# Tuning a minibinder against an integron cassette protein

The starting design is a helical minibinder of 70 residues, set against a putative integron gene cassette protein from bacteria. Nothing here comes from an experiment: the structures and all changes in binding are computed.

Target: MTEGWLDDNYLILFDEHEVQAASDRYRIADWLPGYRVIGLWGWDDLVVCDSLTRVFTVPTVPIDSEYLAPFELPVGPSLKTDPRYTGRVKWYVKPVVFGGDPAIEENISWISLDHHAELVVWWNTRYRQIKNGGKS

Starting design: SARETYERMIEEGASEDEIVEYLRPVFEKLFADIGMGEPPSEETIRYMLRGNLRRQIIILLDLADEIAEQ

Modelled complex:
Amino acid sequence: MTEGWLDDNYLILFDEHEVQAASDRYRIADWLPGYRVIGLWGWDDLVVCDSLTRVFTVPTVPIDSEYLAPFELPVGPSLKTDPRYTGRVKWYVKPVVFGGDPAIEENISWISLDHHAELVVWWNTRYRQIKNGGKS
Amino acid sequence: SARETYERMIEEGASEDEIVEYLRPVFEKLFADIGMGEPPSEETIRYMLRGNLRRQIIILLDLADEIAEQ
Repeated sequence: MTEGWLDDNYLILFDEHEVQAASDRYRIADWLPGYRVIGLWGWDDLVVCDSLTRVFTVPTVPIDSEYLAPFELPVGPSLKTDPRYTGRVKWYVKPVVFGGDPAIEENISWISLDHHAELVVWWNTRYRQIKNGGKS
Repeated sequence: SARETYERMIEEGASEDEIVEYLRPVFEKLFADIGMGEPPSEETIRYMLRGNLRRQIIILLDLADEIAEQ
């Protein structure tokens, strides 16, 4: 795993051998079939790639194809390391899309990648239930 | 649609106050309909408009439009 600041945004990139495990933990096949999780951008977005190796960002909540945005991976990235954030992911306790206040410290936590994936799965399940009127 | 109204207001250069006045009742109704506690406060809405969170506004408006069709 490679991580650090790219300008003002924190980038996490999984090594090739980590991508399958990350994709399984985020359950990407449930939300975006045919995509793999290759990283995190700015803590709020997954970095994903499709079967043609095209790279996108998508929000962690919601993971929805409507919100895919093309993303250009840095070539030979020179990431600025920051030990304050190594192995940590910023998480809004109540996601902003569900009314959480992004400006208050009480709504911000710093969690492991494993906990992050569990919360992402939980909130994406909830998002689908709301959007589909409970059909998911 | 609420999204189209918001996007038109942005394109036409509506003031932050005008946009907040539009968004508040839309979000109040959405959160009442889905039962997810309090909607974003006016101050939170202004924070989202000024920062990198305009995408979150679009997501909320899309959800509001989806619920209204149900």

The binder's helix 4 supplies much of the interface. Its Arg55 forms a salt bridge with target Asp45, Ile59 rests against target Pro62, Tyr67 and Val97, and Leu63 and Ile67 meet Ile130 on a target helix. Binder helices 2 and 3 and the loop between them cover the target loop running from Lys94 to Ala103.

## 1. What do Arg55Met and Glu66Asp do?

Result: Predicted affinity decreases. In helix 4, neutral methionine cannot keep arginine's salt bridge to target Asp45, and the shorter Asp66 only grazes target Lys131. Binder Thr44 also loses its hydrogen bond to target Asp101. The missing charge pair is a plausible cause, though neither swap is tested alone.

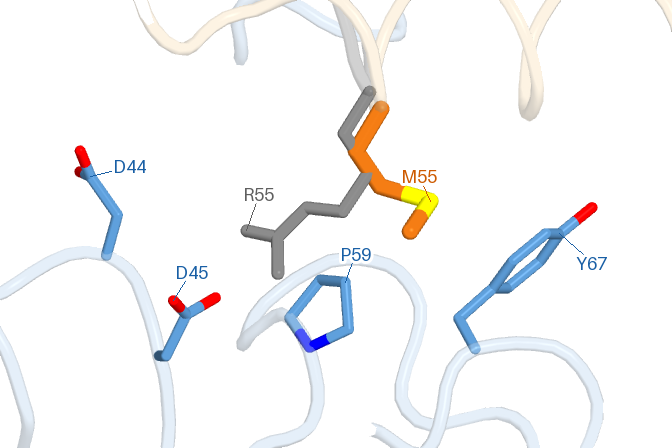
Arg55Met, with the old side chain gray, the new one orange, and target Asp44, Asp45, Pro59 and Tyr67 blue. Dashes in these pictures mark polar contacts in a single prediction; a bond that most other predictions lack is treated as absent in the text.

## 2. How do Pro40Ala and Ile58Leu fare?

Result: The pair is predicted to be harmful. Loop residue 40 stops resting on target Gly99, and binder Met36 loses target Ile130. Position 58 in helix 4 skims target Tyr67 either way. Proline's rigid ring may help position the loop.

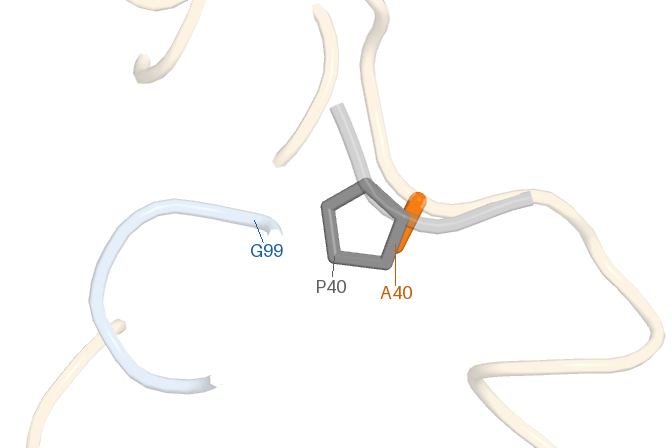
Pro40Ala beside target Gly99.

## 3. What about Met36Phe with Ile59Val?

Result: The predicted effect is negative. Phe36 still lies against target Phe98 and Trp123, but lacks methionine's contact with Ile130 and backbone hydrogen bond to Lys94. Val59 keeps isoleucine's partners. New hydrogen bonds elsewhere apparently do not compensate, and a stiff ring may fit this loop less well than a flexible chain.

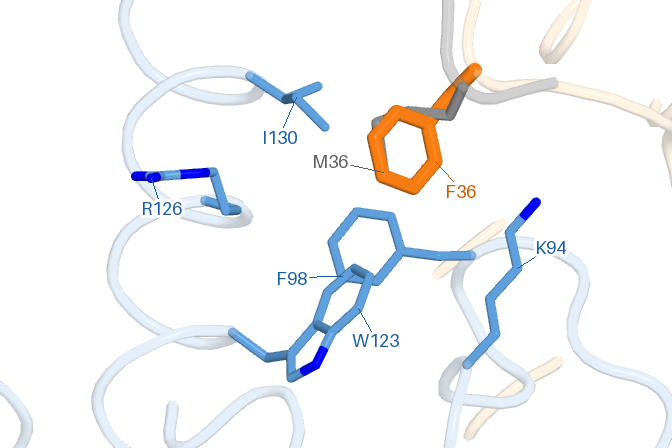
Met36Phe among target Lys94, Phe98, Trp123, Arg126 and Ile130.

## 4. Does Ile58Val alone matter?

Result: The swap is predicted to be harmless, with no clear gain. Ile58 only brushes target Tyr67, and valine makes no lasting contact, so little seems to be at stake. The starting design remains the best design so far.

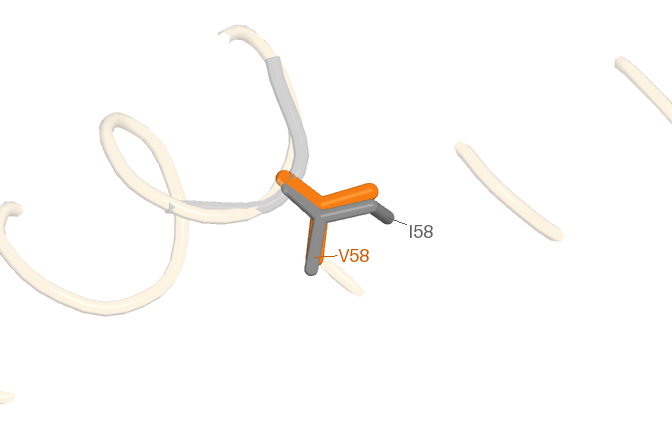
Ile58Val, with no target residue near enough to draw.

## 5. What happens with Thr44Ile and Arg55Glu?

Result: Predicted affinity decreases sharply. The binder can no longer be placed reliably, so its new contacts are unknown. Isoleucine lacks the hydroxyl that Thr44, in helix 3, offers target Asp101, and glutamate at 55 would be expected to repel target Asp45.

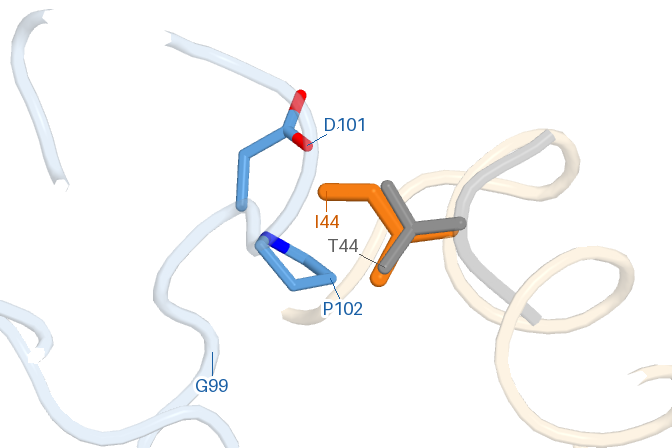
Thr44Ile with target Gly99, Asp101 and Pro102.

## 6. What do Gln56Arg and Gln70Phe change?

Result: Together they are predicted to be harmful. Gln56 in helix 4 rests on target Val96; arginine keeps that contact and adds others, including salt bridges to target Asp44 and Asp45. At the binder's tip, however, Phe70 loses glutamine's hydrogen bond to the backbone of target Lys131, and binder Leu63 leaves target Ile130. Extra salt bridges do not guarantee a better design.

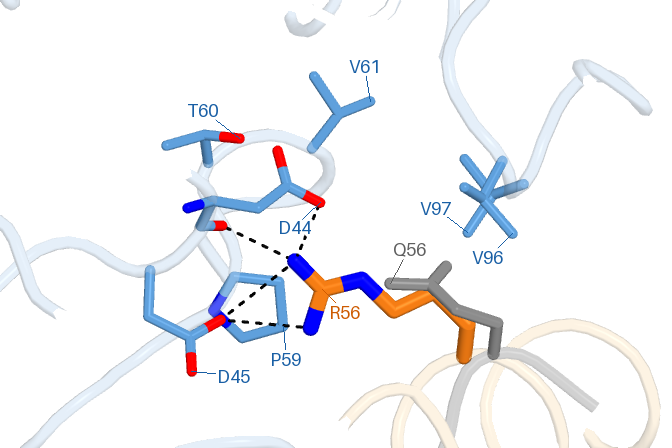
Gln56Arg near target Asp44, Asp45, Pro59, Val96 and Val97.

## 7. How does the binder take Ile34Trp and Thr44Arg?

Result: Predicted affinity decreases. Beforehand, Ile34 in helix 2 touches target Ile130 and Thr44 bonds to target Asp101. Afterward, the binder's placement is too uncertain to read. Both replacements are much larger, so crowding is one possibility.

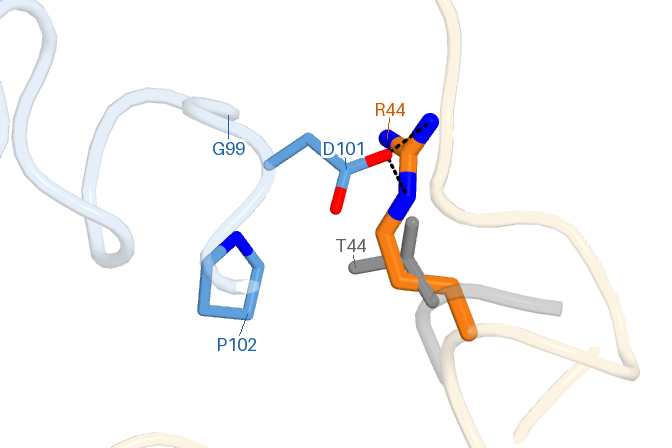
Thr44Arg with target Gly99, Asp101 and Pro102.

## 8. What follows from Gln56Leu and Leu63Phe?

Result: The predicted effect is strongly negative. Originally, Gln56 meets target Val96, and Leu63 meets target Ile130 and Lys131. The variant has no dependable modelled arrangement. A ring may be too bulky at 63, but the blame cannot be divided between the swaps.

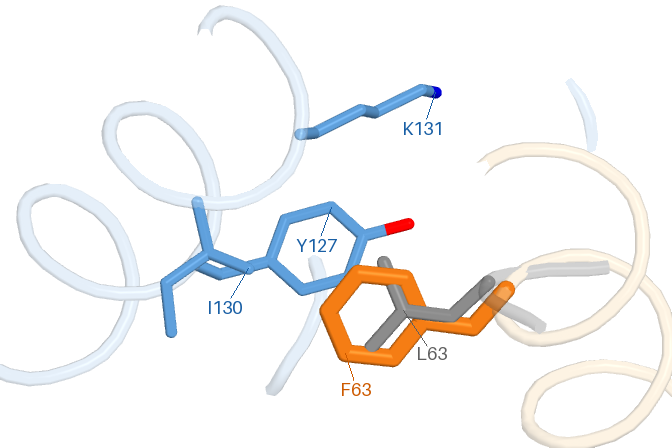
Leu63Phe beside target Tyr127, Ile130 and Lys131.

## 9. What about Asp62Ser with Ile67Leu?

Result: These helix 4 swaps are predicted to be harmful. Serine removes a negative charge close to the target's Glu66, but gives up aspartate's hydrogen bond to target Tyr67. Leu67 hardly reaches target Ile130, which binder Met36 also loses. Those losses may outweigh any relief from repulsion.

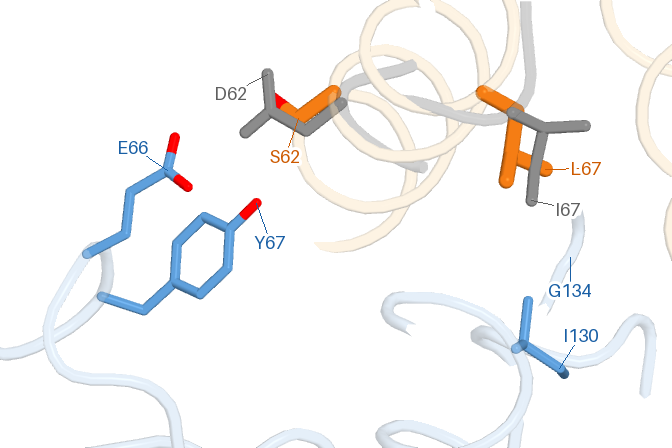
Asp62Ser and Ile67Leu with target Glu66, Tyr67, Ile130 and Gly134.

## 10. How do Gln56Asp and Glu66Asp fare?

Result: Predicted affinity increases greatly, and both swaps enter the best design so far. Asp56 stays against target Val96, while binder position 66 goes from simple contact with target Lys131 to a salt bridge. That bridge may contribute, but the same Asp66 does not form it in trial 1. Its value seems to depend on context, and neither swap can take sole credit.

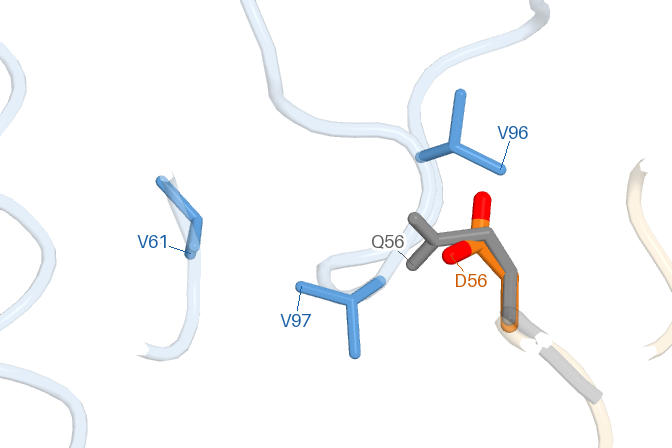
Gln56Asp near target Val61, Val96 and Val97.

## 11. What do Glu38Pro and Ile58Val do?

Result: The predicted effect is positive, and both are carried forward. The contacts do not explain why: loop position 38 still only skims target Lys94 and Gly99, as 58 does target Tyr67. Proline might stiffen the loop, but it is not tested alone.

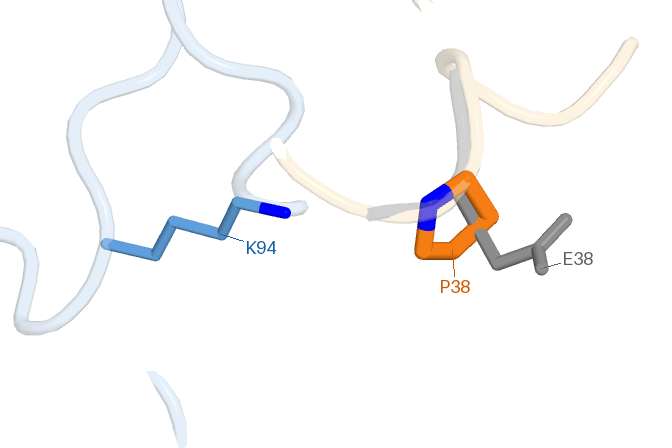
Glu38Pro beside target Lys94.

## 12. What does Met36Leu change?

Result: Predicted affinity decreases. Leucine keeps the backbone hydrogen bond to target Lys94 and the contact with Phe98, but loses target Trp123 and Arg126. A shorter, branched side chain may fit this site less well.

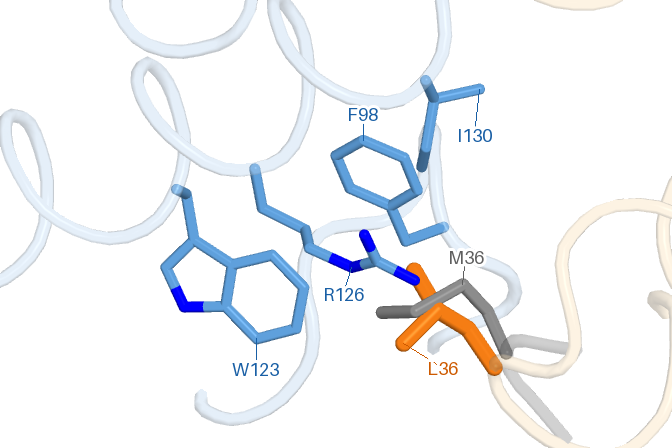
Met36Leu among target Phe98, Trp123, Arg126 and Ile130.

## 13. What happens with Phe31Met and Arg55Ile?

Result: The pair is predicted to be very harmful. In helix 2, Met31 retains phenylalanine's contacts with target Phe98 and Gly99. Ile55 loses both the salt bridge to target Asp45 and the contact with Pro59. That makes position 55 the more visible suspect, though losing the ring at 31 may also cost something.

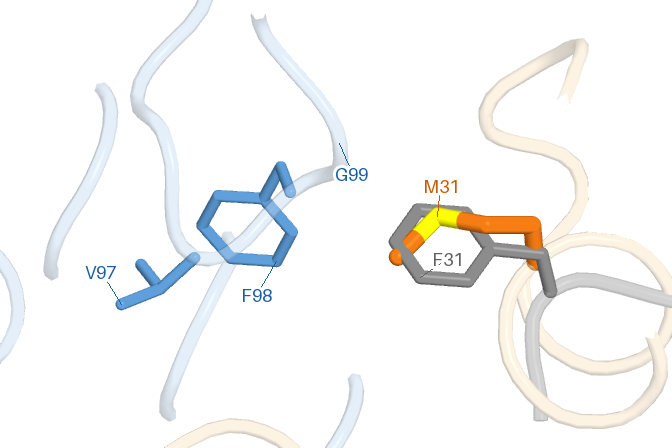
Phe31Met near target Val97, Phe98 and Gly99.

## 14. How does Ile34Thr fare?

Result: The swap is predicted to be helpful and joins the best design so far. Threonine touches target Ile130 just as isoleucine does. Binder Met36 loses target Trp123 and Arg126, and binder Pro40 loses target Gly99, so the contacts leave the gain unexplained. A smaller, more polar residue may simply suit this spot.

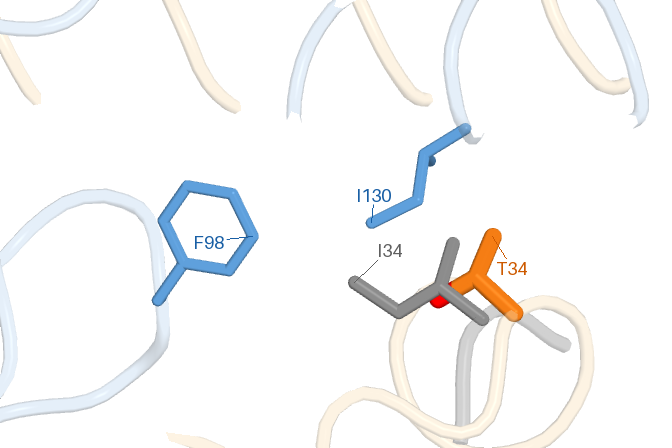
Ile34Thr with target Phe98 and Ile130.

## 15. What about Phe31Thr?

Result: Predicted affinity decreases steeply. Threonine has no lasting hold on target Phe98 or Gly99, and binder Met36 loses its backbone hydrogen bond to target Lys94. The large ring probably both covers the target loop and supports the neighboring binder loop.

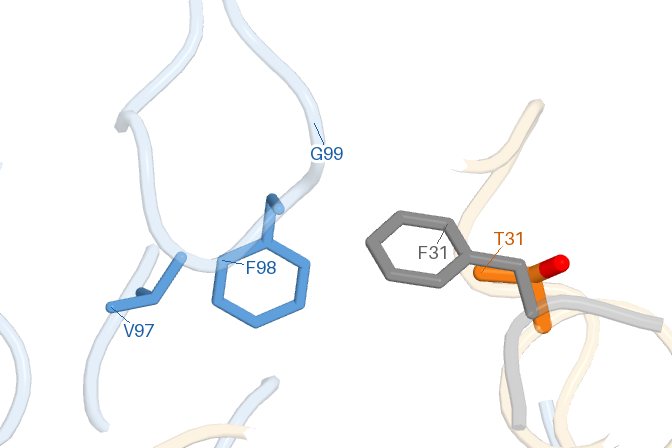
Phe31Thr near target Val97, Phe98 and Gly99.

## 16. What do Thr44Ile and Arg55Lys do?

Result: The predicted effect is strongly negative. Lysine keeps the salt bridge to target Asp45 but loses Pro59. Thr44 by now only brushes target Asp101, whereas isoleucine presses a nonpolar group against that charged residue. Either change could be responsible, so charge alone may not be enough at 55.

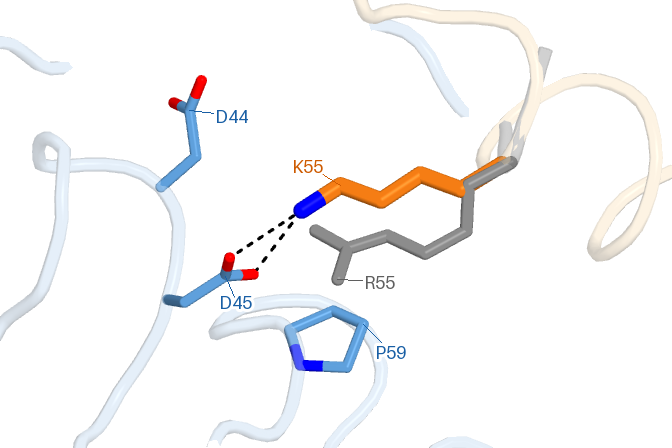
Arg55Lys beside target Asp44, Asp45 and Pro59.

## 17. What does Met36Leu do with Thr34 in place?

Result: Here it is predicted to be very harmful. Both residues make the backbone hydrogen bond to target Lys94 and touch target Phe98 and Ile130, so the contacts offer no explanation. Together with trial 12, this suggests that methionine's shape or flexibility matters.

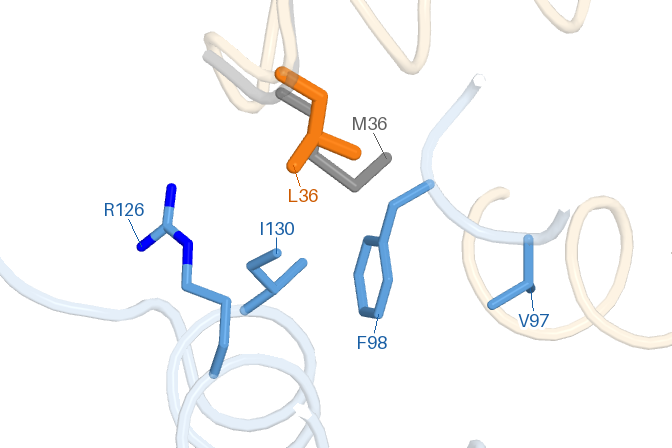
Met36Leu among target Val97, Phe98, Arg126 and Ile130.

## The final design

The best design overall comes from trial 14 and carries Ile34Thr, Glu38Pro, Gln56Asp, Ile58Val and Glu66Asp. Its predicted binding is far better than that of the starting design, and its interface is modelled with confidence.

Final sequence: SARETYERMIEEGASEDEIVEYLRPVFEKLFADTGMGPPPSEETIRYMLRGNLRRDIVILLDLADDIAEQ

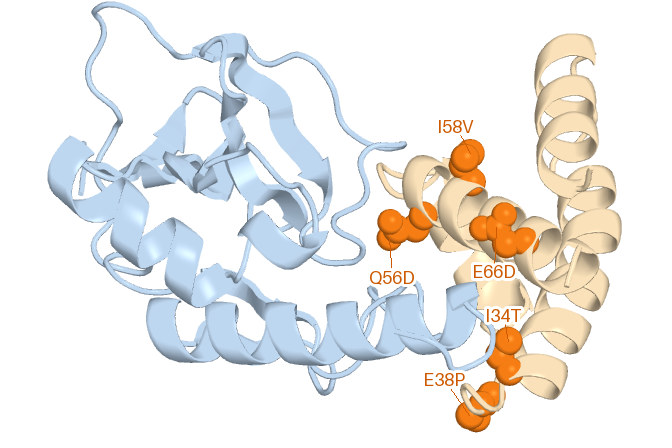
The final complex, with the target pale blue, the binder pale orange, and side chains that differ from the start as orange spheres.

## What this target wants

The predictions favor nonpolar side chains along the target loop from Val96 to Ala103. Binder Phe31 provides a large ring against target Phe98 and Gly99, and flexible Met36 spans target Phe98 and Ile130 while its backbone bonds to Lys94. Binder Tyr47, Met48, Leu53, Ile59 and Leu60 complete the cover, though of these only Ile59 is ever varied. Against target Ile130, the favored design uses modestly sized Thr34, Leu63 and Ile67.

Among polar residues, the predictions favor arginine at 55, which reaches both target Asp45 and Pro59, and aspartates at 56 and 66 together, the latter pairing with target Lys131. Binder Asp62 and Gln70 keep their hydrogen bonds to target Tyr67 and the Lys131 backbone. At the margin, Pro38 with Val58 is predicted to help.

The clearest swaps to avoid are threonine at 31 and leucine at 36, each predicted to be harmful alone. Paired swaps also argue, less directly, against replacing Arg55 or Pro40 and against adding bulk at 34, 44 or 63.